An isoleucine on a surface helix was the most distinctive residue of this site: greasy, exposed, and the point where much of the binder's light chain came together. Acidic residues lay around it, so the site called for both apolar packing and positive charge. The target was YjbC, a putative acetyltransferase from Bacillota, and the binder was an antibody Fv. Every structure and every binding outcome in these notes was computed, not measured, and should be read as a prediction.

Target, YjbC: MQFKRITSKKDIYFDKLMEIYNYSFPEFERRTLNDQIEVLKNKNYKCTIVYEDNILIGIILYWEFENYKYIEHLAINKDFRGQSYGSKILKDFCSDNKIIILEIDPPIDEISIKRLNFYERLGFIMQEFDHIHPPYRKIYKGHKLKIMSFKRELLKKEYDKFNKFLEYEIMKYSECNN

Starting binder, heavy chain (HC) then light chain (LC): VH: EVKLLESGPGLVQPSQTLSLTCTVSGFSLTGRRPSWVRQPPGKGLEWIAAILSDGSTYYNSALKSRLSINRDTSKSQVFLKMNSLQTEDTAIYFCTRLNPLKMMEYWGPGTMVTVSS VL: DIQMTQSPPSLSASLGDKVTITCQASQDIKMFLAWYQQKPGKAPRQLIRYAILPGLGTPSRFSGSGSGRDFSFSISNVASEDIASYYCLQNNKGWTFGAGTKLEIK

The two are predicted to dock like this:
Amino acid sequence: MQFKRITSKKDIYFDKLMEIYNYSFPEFERRTLNDQIEVLKNKNYKCTIVYEDNILIGIILYWEFENYKYIEHLAINKDFRGQSYGSKILKDFCSDNKIIILEIDPPIDEISIKRLNFYERLGFIMQEFDHIHPPYRKIYKGHKLKIMSFKRELLKKEYDKFNKFLEYEIMKYSECNN
Amino acid sequence: EVKLLESGPGLVQPSQTLSLTCTVSGFSLTGRRPSWVRQPPGKGLEWIAAILSDGSTYYNSALKSRLSINRDTSKSQVFLKMNSLQTEDTAIYFCTRLNPLKMMEYWGPGTMVTVSS
Amino acid sequence: DIQMTQSPPSLSASLGDKVTITCQASQDIKMFLAWYQQKPGKAPRQLIRYAILPGLGTPSRFSGSGSGRDFSFSISNVASEDIASYYCLQNNKGWTFGAGTKLEIK
């Protein structure tokens, strides 16, 4: 399985990446096209395609700063869903010693509880922070999510550093901060 | 490895104050949620107290006026104090750790407390 | 306060049987329910969390189902090591245990 970073809209894979991005996430979880093009310029943003044998398997859009990796978006090409590619990508991605963070919906119903279980089986641990992800678009409000971290729990100061980076560096690429 | 270990006086007299200690290892108490559960002989489990991650404390409403839960994170210790003991307070007292959704995932082996004159 | 009505209070089964224990909450607790096994003289062990998920090291013959106010816990292929008391616990508002179910093997 191979990972390739996309750094501009001129990349031959940009359109295919945007297709997967657009059908995989609801509008309130997505940047506008213009904001997504602009965020590619940020050195900390790793807009990454995953492929095998010249076949696009999925996308992992993540941020790397200091010793942190934050998975903002992870999606599998709809033609390859249900074949454990999500877990294969995450096993590869989580093979270093960095603080690895992702967000899930609060586990209050069967679907969200099964998603919690999926990440826990991979080694993620749900954290107890009152976390709100800021909105990407002016018409939406921020929404409550749960933080998960790979194989370790986070100190409050570690969460605060991540959340500050989210608010000031990541979410400056949103309609709310343009 | 996550471990919790209760210690206490064993035998106490009615009207006295119970003091229990839970010593934890394999994790930091900072940002965690210790809890106490008791079980009278031959009877069911009863939750009695918890500290949440923000340091706020919660007590079983039937016991609230007699209870105090505290922690010393630097010593990896959680404390339970119960005033005005009666014979019906005789129980095994368990220290537990709650997960972020307040499920009791880890349990100590418990310590027996007998309240008898 | 939320009350939990657990039934039956005791249950006798043969090896290989399937048994079911129920808990009913006095109000909606969504899926904030766990099931615990307590063997004589031992601390409780979480078998099911969030009503439906196995806990750490939970054998596959243990299962949970339900949501809202009505919950079930089942043991398929009952074995001699399953002799224990079983408790539900709600944690939607405070913490309330069911009264327990004692399982005996023949």
């Amino acid at each position: 399985m191979q990972f390739k970073r996309i750094t501009s809209k001129k990349d031959i894979y940009f359109d295919k990446l945007m297709e997967i991005y657009n059908y995989s996430f609801p509008e309130f979880e997505r940047r506008t096209l213009n904001d997504q093009i602009e965020v590619l310029k940020n050195k900390n943003y790793k807009c990454t395609i995953v492929y095998e044998d010249n076949i696009l398997i999925g996308i992992i859009l993540y941020w790397e700063f200091e010793n942190y990796k934050y998975i903002e978006h992870l999606a599998i090409n709809k033609d390859f869903r249900g074949q454990s590619y999500g877990s294969k990508i995450l096993k590869d991605f989580c093979s270093d010693n960095k603080i690895i963070i992702l967000e899930i919906d609060p586990p209050i119903d069967e679907i969200s509880i099964k998603r919690l279980n999926f990440y826990e089986r991979l080694g993620f641990i749900m954290q107890e922070f009152d976390h709100i992800h800021p909105p990407y678009r002016k018409i939406y409000k921020g929404h409550k999510l749960k933080i998960m971290s790979f194989k370790r729990e986070l100190l409050k100061k570690e969460y605060d550093k991540f959340n500050k980076f989210l608010e000031y560096e990541i979410m400056k690429y949103s309609e709310c901060n343009n | 490895e996550v471990k919790l270990l209760e210690s206490g006086p064993g035998l106490v007299q009615p009207s006295q104050t119970l003091s229990l200690t839970c010593t934890v290892s394999g994790f930091s108490l900072t940002g965690r949620r210790p809890s106490w559960v008791r079980q009278p002989p031959g009877k069911g489990l009863e939750w009695i107290a918890a500290i949440l991650s923000d340091g706020s404390t919660y007590y079983n409403s039937a016991l609230k006026s007699r209870l105090s839960i505290n922690r010393d994170t630097s010593k990896s210790q959680v404390f339970l104090k119960m005033n005005s003991l009666q014979t019906e307070d005789t129980a095994i007292y368990f220290c537990t750790r709650l997960n972020p959704l307040k499920m009791m995932e880890y349990w100590g082996p418990g310590t027996m407390v007998t309240v008898s004159s | 306060d939320i009350q939990m009505t657990q039934s039956p209070p005791s249950l006798s089964a043969s090896l290989g049987d399937k048994v079911t224990i129920t808990c009913q909450a006095s109000q909606d607790i969504k899926m904030f329910l766990a099931w615990y096994q307590q063997k004589p003289g031992k601390a409780p062990r979480q078998l099911i969390r969030y009503a439906i998920l196995p806990g750490l090291g939970t054998p596959s013959r243990f299962s949970g189902s339900g949501s809202g106010r009505d919950f079930s816990f089942s043991i398929s292929n009952v074995a001699s090591e399953d002799i224990a008391s079983y408790y539900c616990l709600q944690n939607n508002k405070g913490w309330t245990f069911g009264a327990g179910t004692k399982l005996e093997i023949k």

Residues were numbered sequentially along each chain. The isoleucine was the target's Ile113. In the starting model, LC Met31, Tyr50, Ile52 and Leu53 all packed against it, with Tyr50 also reaching the target's Leu116 and Leu53 its Asn117. LC Phe32 packed on the target's Ile108. On the heavy chain, Pro100 and Leu101 covered the target's Met126, and Leu101 also met Pro107. Arginines paired with the target's acids: HC Arg32 with Glu153, HC Arg33 with Glu128, LC Arg49 with Glu120. HC Ser53 hydrogen-bonded to Glu128. This was the first current lead.

## Variant 1: LC Asn92Arg

There was reason to expect that Asn92Arg made binding to the target weaker than in the current lead, which was kept. Asn92, in CDR-L3, had no lasting contact with the target. The substitution put a long, positively charged side chain there, but the model did not place it reliably. The contacts therefore did not explain the loss.

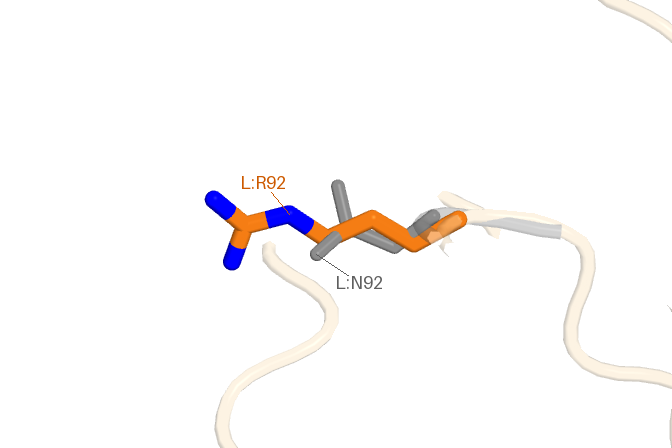
LC Asn92Arg, with the old side chain in gray and the new one in orange; no target residue, which would be blue, is close enough to be drawn. Here and below, any dashes link polar atoms that lie close in one sampled model; a bond that most other predictions lack is treated as absent in the text.

## Variant 2: LC Ile52Leu

Carrying Ile52Leu, the binder was probably weaker than the current lead, so isoleucine stayed. Ile52, in CDR-L2, packed on the target's Ile113. Leucine is just as apolar and has the same number of atoms, but its branch sits elsewhere, and its position could not be read with confidence. The loss may mean that side-chain shape mattered here as well as greasiness.

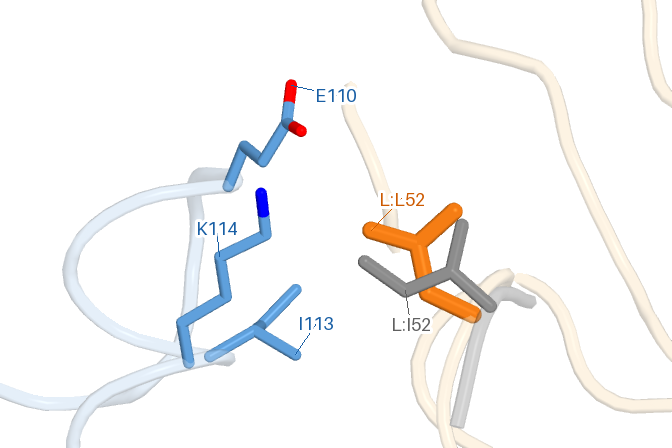
LC Ile52Leu beside the target's Glu110, Ile113 and Lys114.

## Variant 3: LC Met31Ile

According to the prediction, Met31Ile made the binder worse at holding the target, and the current lead again stood. Met31, in CDR-L1, lay across the target's Asp109, Glu110 and Ile113. Isoleucine kept the apolar character but is shorter, and the model left its placement uncertain. Lost reach is a plausible reason, though no new contacts were available to confirm it.

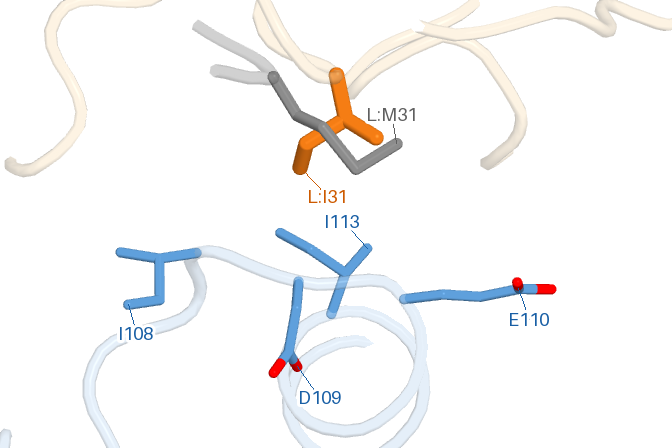
LC Met31Ile beside the target's Ile108, Asp109, Glu110 and Ile113.

## Variant 4: HC Gly31Leu / LC Lys30Leu

Flagging Gly31Leu/Lys30Leu: probably tighter than the current lead, and both substitutions were carried forward. HC Gly31, in CDR-H1, had made no lasting contact; Leu31 brushed the target's Glu128, Leu154 and Lys156. LC Lys30, in CDR-L1, had only grazed the target's Ile108, and Leu30 did the same. Exchanging a charge for an apolar side chain beside an isoleucine is sensible chemistry, but the pair was tested together, so neither half could be credited.

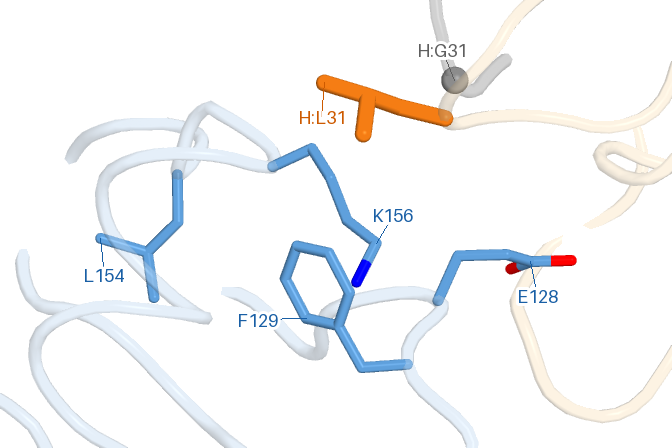
HC Gly31Leu beside the target's Glu128, Phe129, Leu154 and Lys156.

## Variant 5: LC Met31Phe / LC Ile52Arg

Re: Met31Phe/Ile52Arg on this binder, it was predicted to bind the target far more loosely, and neither substitution was kept. In the current lead, Met31 covered the target's Asp109, Glu110 and Ile113, while Ile52 packed on Glu110 and Ile113. Neither replacement could be placed with confidence. Arginine might have been drawn to Glu110, but its charge suits the greasy Ile113 poorly, which may have contributed to the loss. How much of it belonged to Phe31 remained unknown.

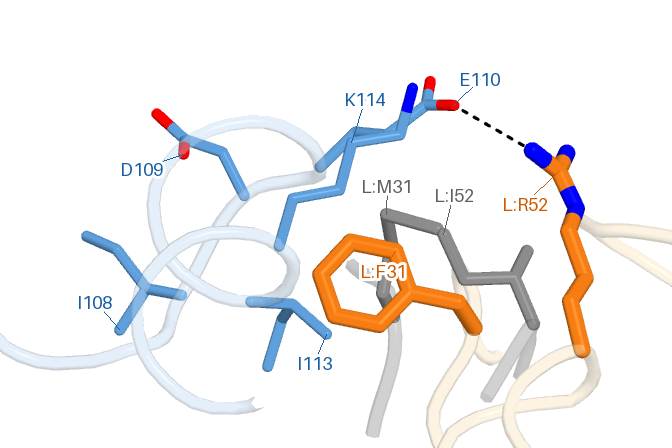
LC Met31Phe and Ile52Arg beside the target's Ile108, Asp109, Glu110, Ile113 and Lys114.

## Variant 6: HC Leu31Lys

On the matter of Leu31Lys, predicted binding was essentially unaffected, and the current lead kept leucine. Leu31 had lightly touched the target's Glu128, Leu154 and Lys156. Lys31 touched Glu128, Glu153 and Leu155 just as lightly. A positive charge near two glutamates looks attractive, yet no salt bridge formed, which may be why nothing was gained.

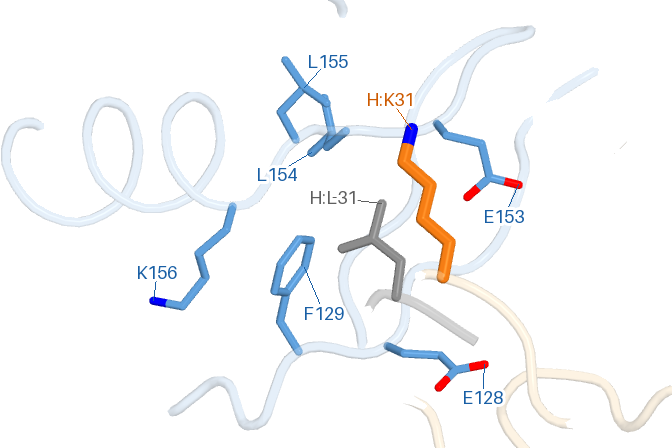
HC Leu31Lys beside the target's Glu128, Phe129, Glu153, Leu154, Leu155 and Lys156.

## Variant 7: HC Leu31Ala

There was reason to expect that Leu31Ala made binding neither stronger nor weaker than in the current lead, which was left unchanged. Alanine cut the side chain down to a stub that only grazed the target's Glu128 and Glu153. Leucine's own contacts had been slight, so there was probably little to lose. With lysine also neutral here, the side chain at this position seemed to carry little of the binding at this stage.

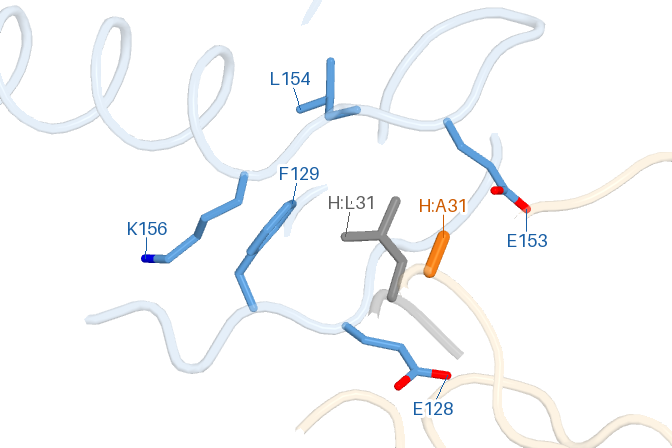
HC Leu31Ala beside the target's Glu128, Phe129, Glu153, Leu154 and Lys156.

## Variant 8: LC Tyr50Phe / LC Leu53Phe

Carrying Tyr50Phe/Leu53Phe, the binder was probably much weaker than the current lead, and both original residues stayed. Tyr50 packed on the target's Ile113 and Leu116; Leu53 packed on Ile113 and Asn117. Phe50 would have kept the ring and lost only the hydroxyl, whereas Phe53 was a clear increase in bulk. Neither was placed reliably. Crowding from the larger residue at 53 is one possible reason, but the test did not separate the two.

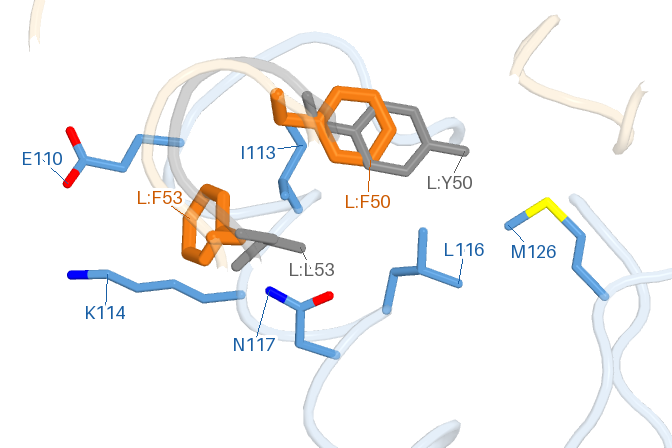
LC Tyr50Phe and Leu53Phe beside the target's Glu110, Ile113, Lys114, Leu116, Asn117 and Met126.

## Variant 9: HC Pro100Arg / LC Tyr50Val

According to the prediction, Pro100Arg/Tyr50Val made the binder worse at holding the target, and the current lead was retained. HC Pro100 had packed on the target's Met126, Gln127 and Glu128. Arg100 formed a salt bridge with Glu153 and a hydrogen bond to the backbone of Met126, and still packed on Met126 and Glu128. LC Val50 kept Ile113 but lost Leu116. Elsewhere, HC Leu101 lost its packing on Pro107, and LC Ile52 its packing on Glu110. The new polar bonds apparently did not repay the lost packing, though the blame could not be divided.

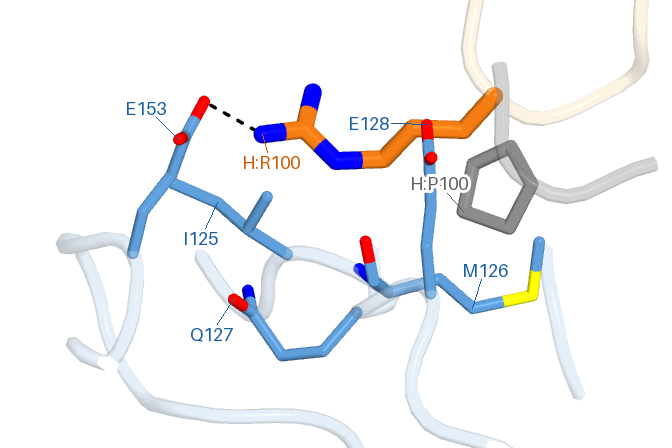
HC Pro100Arg beside the target's Ile125, Met126, Gln127, Glu128 and Glu153.

## Variant 10: HC Leu52Gly

Flagging Leu52Gly: probably tighter than the current lead, and glycine was carried forward. Position 52, in CDR-H2, had no lasting contact with the target before or after the change. The substitution removed an entire apolar side chain without altering any recorded contact, so the interface offered no explanation for the gain.

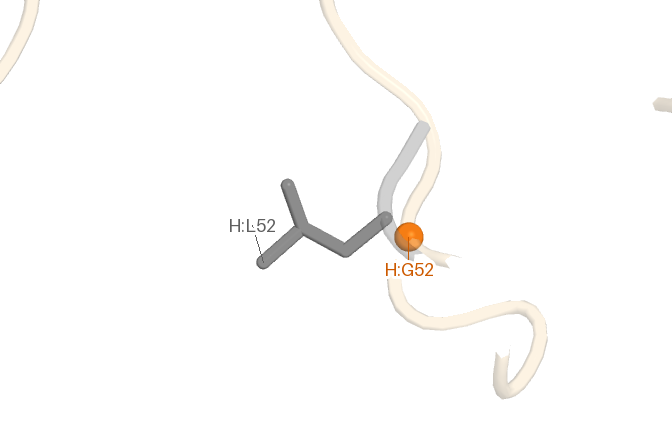
HC Leu52Gly; no target residue is close enough to be drawn.

## Variant 11: LC Phe32Leu

Re: Phe32Leu on this binder, it was predicted to bind the target far more tightly, and leucine joined the current lead. Both side chains packed on the target's Ile108, so the direct contact survived the loss of the aromatic ring. Around it, HC Leu101 gained packing on the target's Lys146 and LC Tyr50 gained Pro107, while LC Ile52 gave up Glu110. The smaller leucine may have let its neighbors settle better.

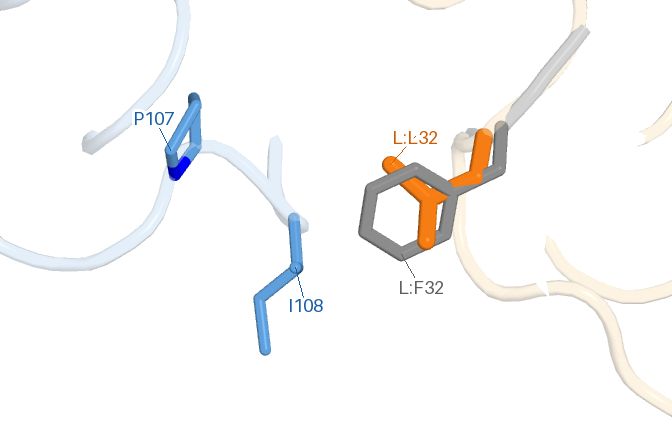
LC Phe32Leu beside the target's Pro107 and Ile108.

## Variant 12: HC Ser53Thr / HC Leu101Met

On the matter of Ser53Thr/Leu101Met, predicted binding improved, and both substitutions were carried forward. In the current lead, Ser53 no longer had a lasting contact; Thr53 lightly touched the target's Glu128. Leu101, in CDR-H3, had packed on Pro107, Met126 and Lys146. Met101 kept all of these and added Pro106, which fits its longer, flexible side chain. The backbone of HC Pro100 also gained a hydrogen bond to Lys146. The larger contact change lay at 101, but the two effects were not isolated.

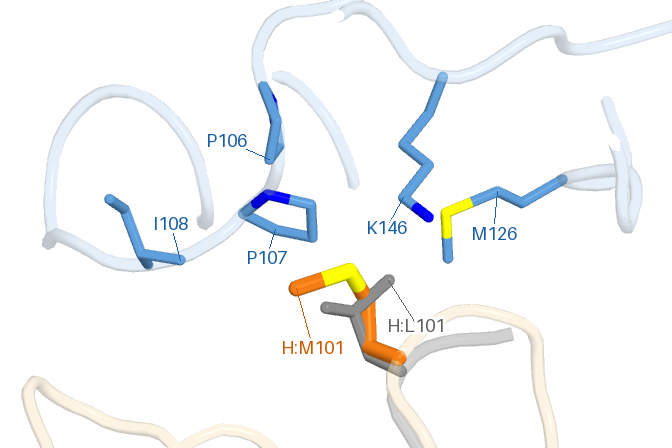
HC Leu101Met beside the target's Pro106, Pro107, Ile108, Met126 and Lys146.

## Variant 13: HC Leu31Pro / HC Asn99Asp

There was reason to expect that Leu31Pro/Asn99Asp made binding weaker than in the current lead, which was kept. Leu31 now packed on the target's Leu155; Pro31 packed on Glu128 and Phe129 instead. Asp99 grazed Met126 and Glu128, as Asn99 had. HC Arg32 gained a salt bridge with Glu128, and HC Thr53 packed on that same residue, yet the prediction still fell. A negative charge at 99 beside Glu128 may have been unfavorable, but proline's share was not separated.

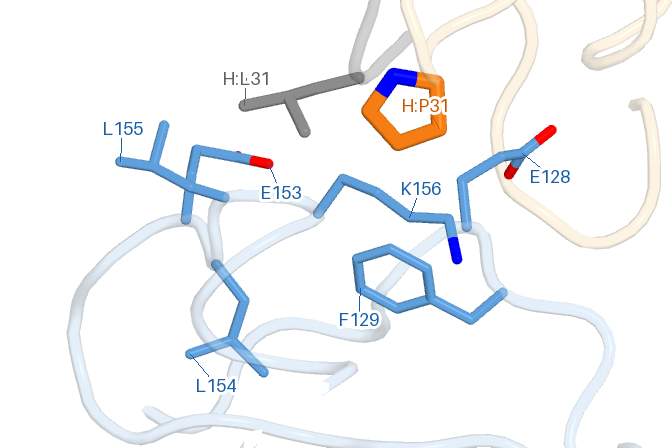
HC Leu31Pro beside the target's Glu128, Phe129, Glu153, Leu154, Leu155 and Lys156.

## Variant 14: LC Leu30Met / LC Tyr50Asn

Carrying Leu30Met/Tyr50Asn, the binder was probably weaker than the current lead, and neither substitution was kept. Met30 packed on the target's Ile108, just as Leu30 had. Tyr50 had packed on Pro107, Ile113 and Leu116; Asn50 kept only Ile113 as a packing partner and added a hydrogen bond to the backbone of Pro107. The backbone hydrogen bond from HC Pro100 to Lys146 was also lost. The small, polar asparagine probably covered too little apolar surface, although Met30 was not tested alone.

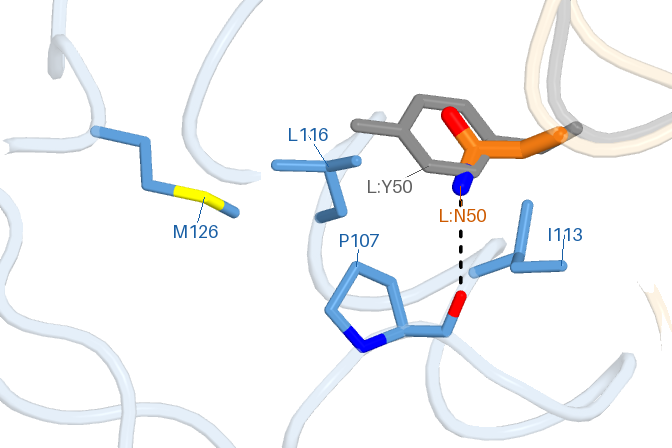
LC Tyr50Asn beside the target's Pro107, Ile113, Leu116 and Met126.

## Where the lead ended

The best design was the one reached with HC Ser53Thr/Leu101Met. It also carried HC Gly31Leu and Leu52Gly, and LC Lys30Leu and Phe32Leu. It was predicted to bind far more strongly than the starting design.

Final binder, HC then LC: VH: EVKLLESGPGLVQPSQTLSLTCTVSGFSLTLRRPSWVRQPPGKGLEWIAAIGTDGSTYYNSALKSRLSINRDTSKSQVFLKMNSLQTEDTAIYFCTRLNPMKMMEYWGPGTMVTVSS VL: DIQMTQSPPSLSASLGDKVTITCQASQDILMLLAWYQQKPGKAPRQLIRYAILPGLGTPSRFSGSGSGRDFSFSISNVASEDIASYYCLQNNKGWTFGAGTKLEIK

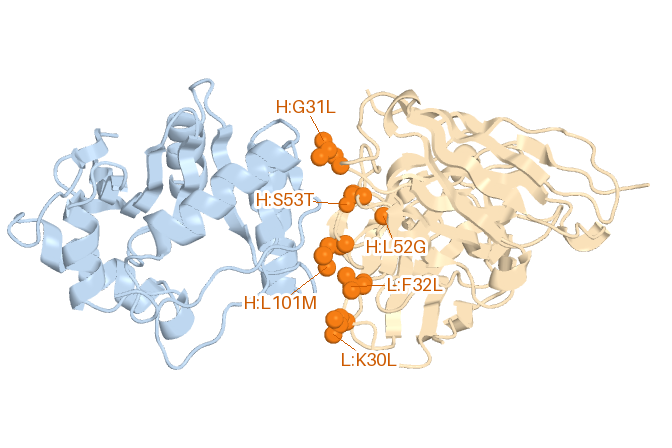
The whole final complex, with the target in pale blue, the binder in pale orange, and the side chains that differ from the start as orange spheres.

## What this target wants from a binder

The predictions favor a well-fitted apolar cover over the target's Ile113. LC Met31 and Ile52 are best left alone: even apolar replacements lost ground. LC Tyr50 should stay a broad aromatic that reaches Leu116. Valine and asparagine there gave up contact in losing variants, and phenylalanine also lost, though always with a second change present. LC Leu53 is best kept, with the same caution about its one paired test.

At the target's Ile108, leucine at LC 32 is clearly favored over phenylalanine. Leucine at LC 30 is a reasonable choice, but was never isolated. On the heavy chain, a long, flexible, apolar residue at 101 suits the surface formed by Pro106, Pro107, Met126 and Lys146, and Pro100 is worth keeping beside it.

The arginines at HC 32, HC 33 and LC 49 match the target's acidic residues and are sensible to retain, although none was tested. Extra polar bonds did not make up for lost packing. An added acid near Glu128 is best avoided, with some doubt. HC 31 tolerated leucine, lysine and alanine alike, so it is a poor place to seek large gains. Glycine at HC 52 is favored for reasons the contacts do not show, and arginine at LC 92 is disfavored just as obscurely.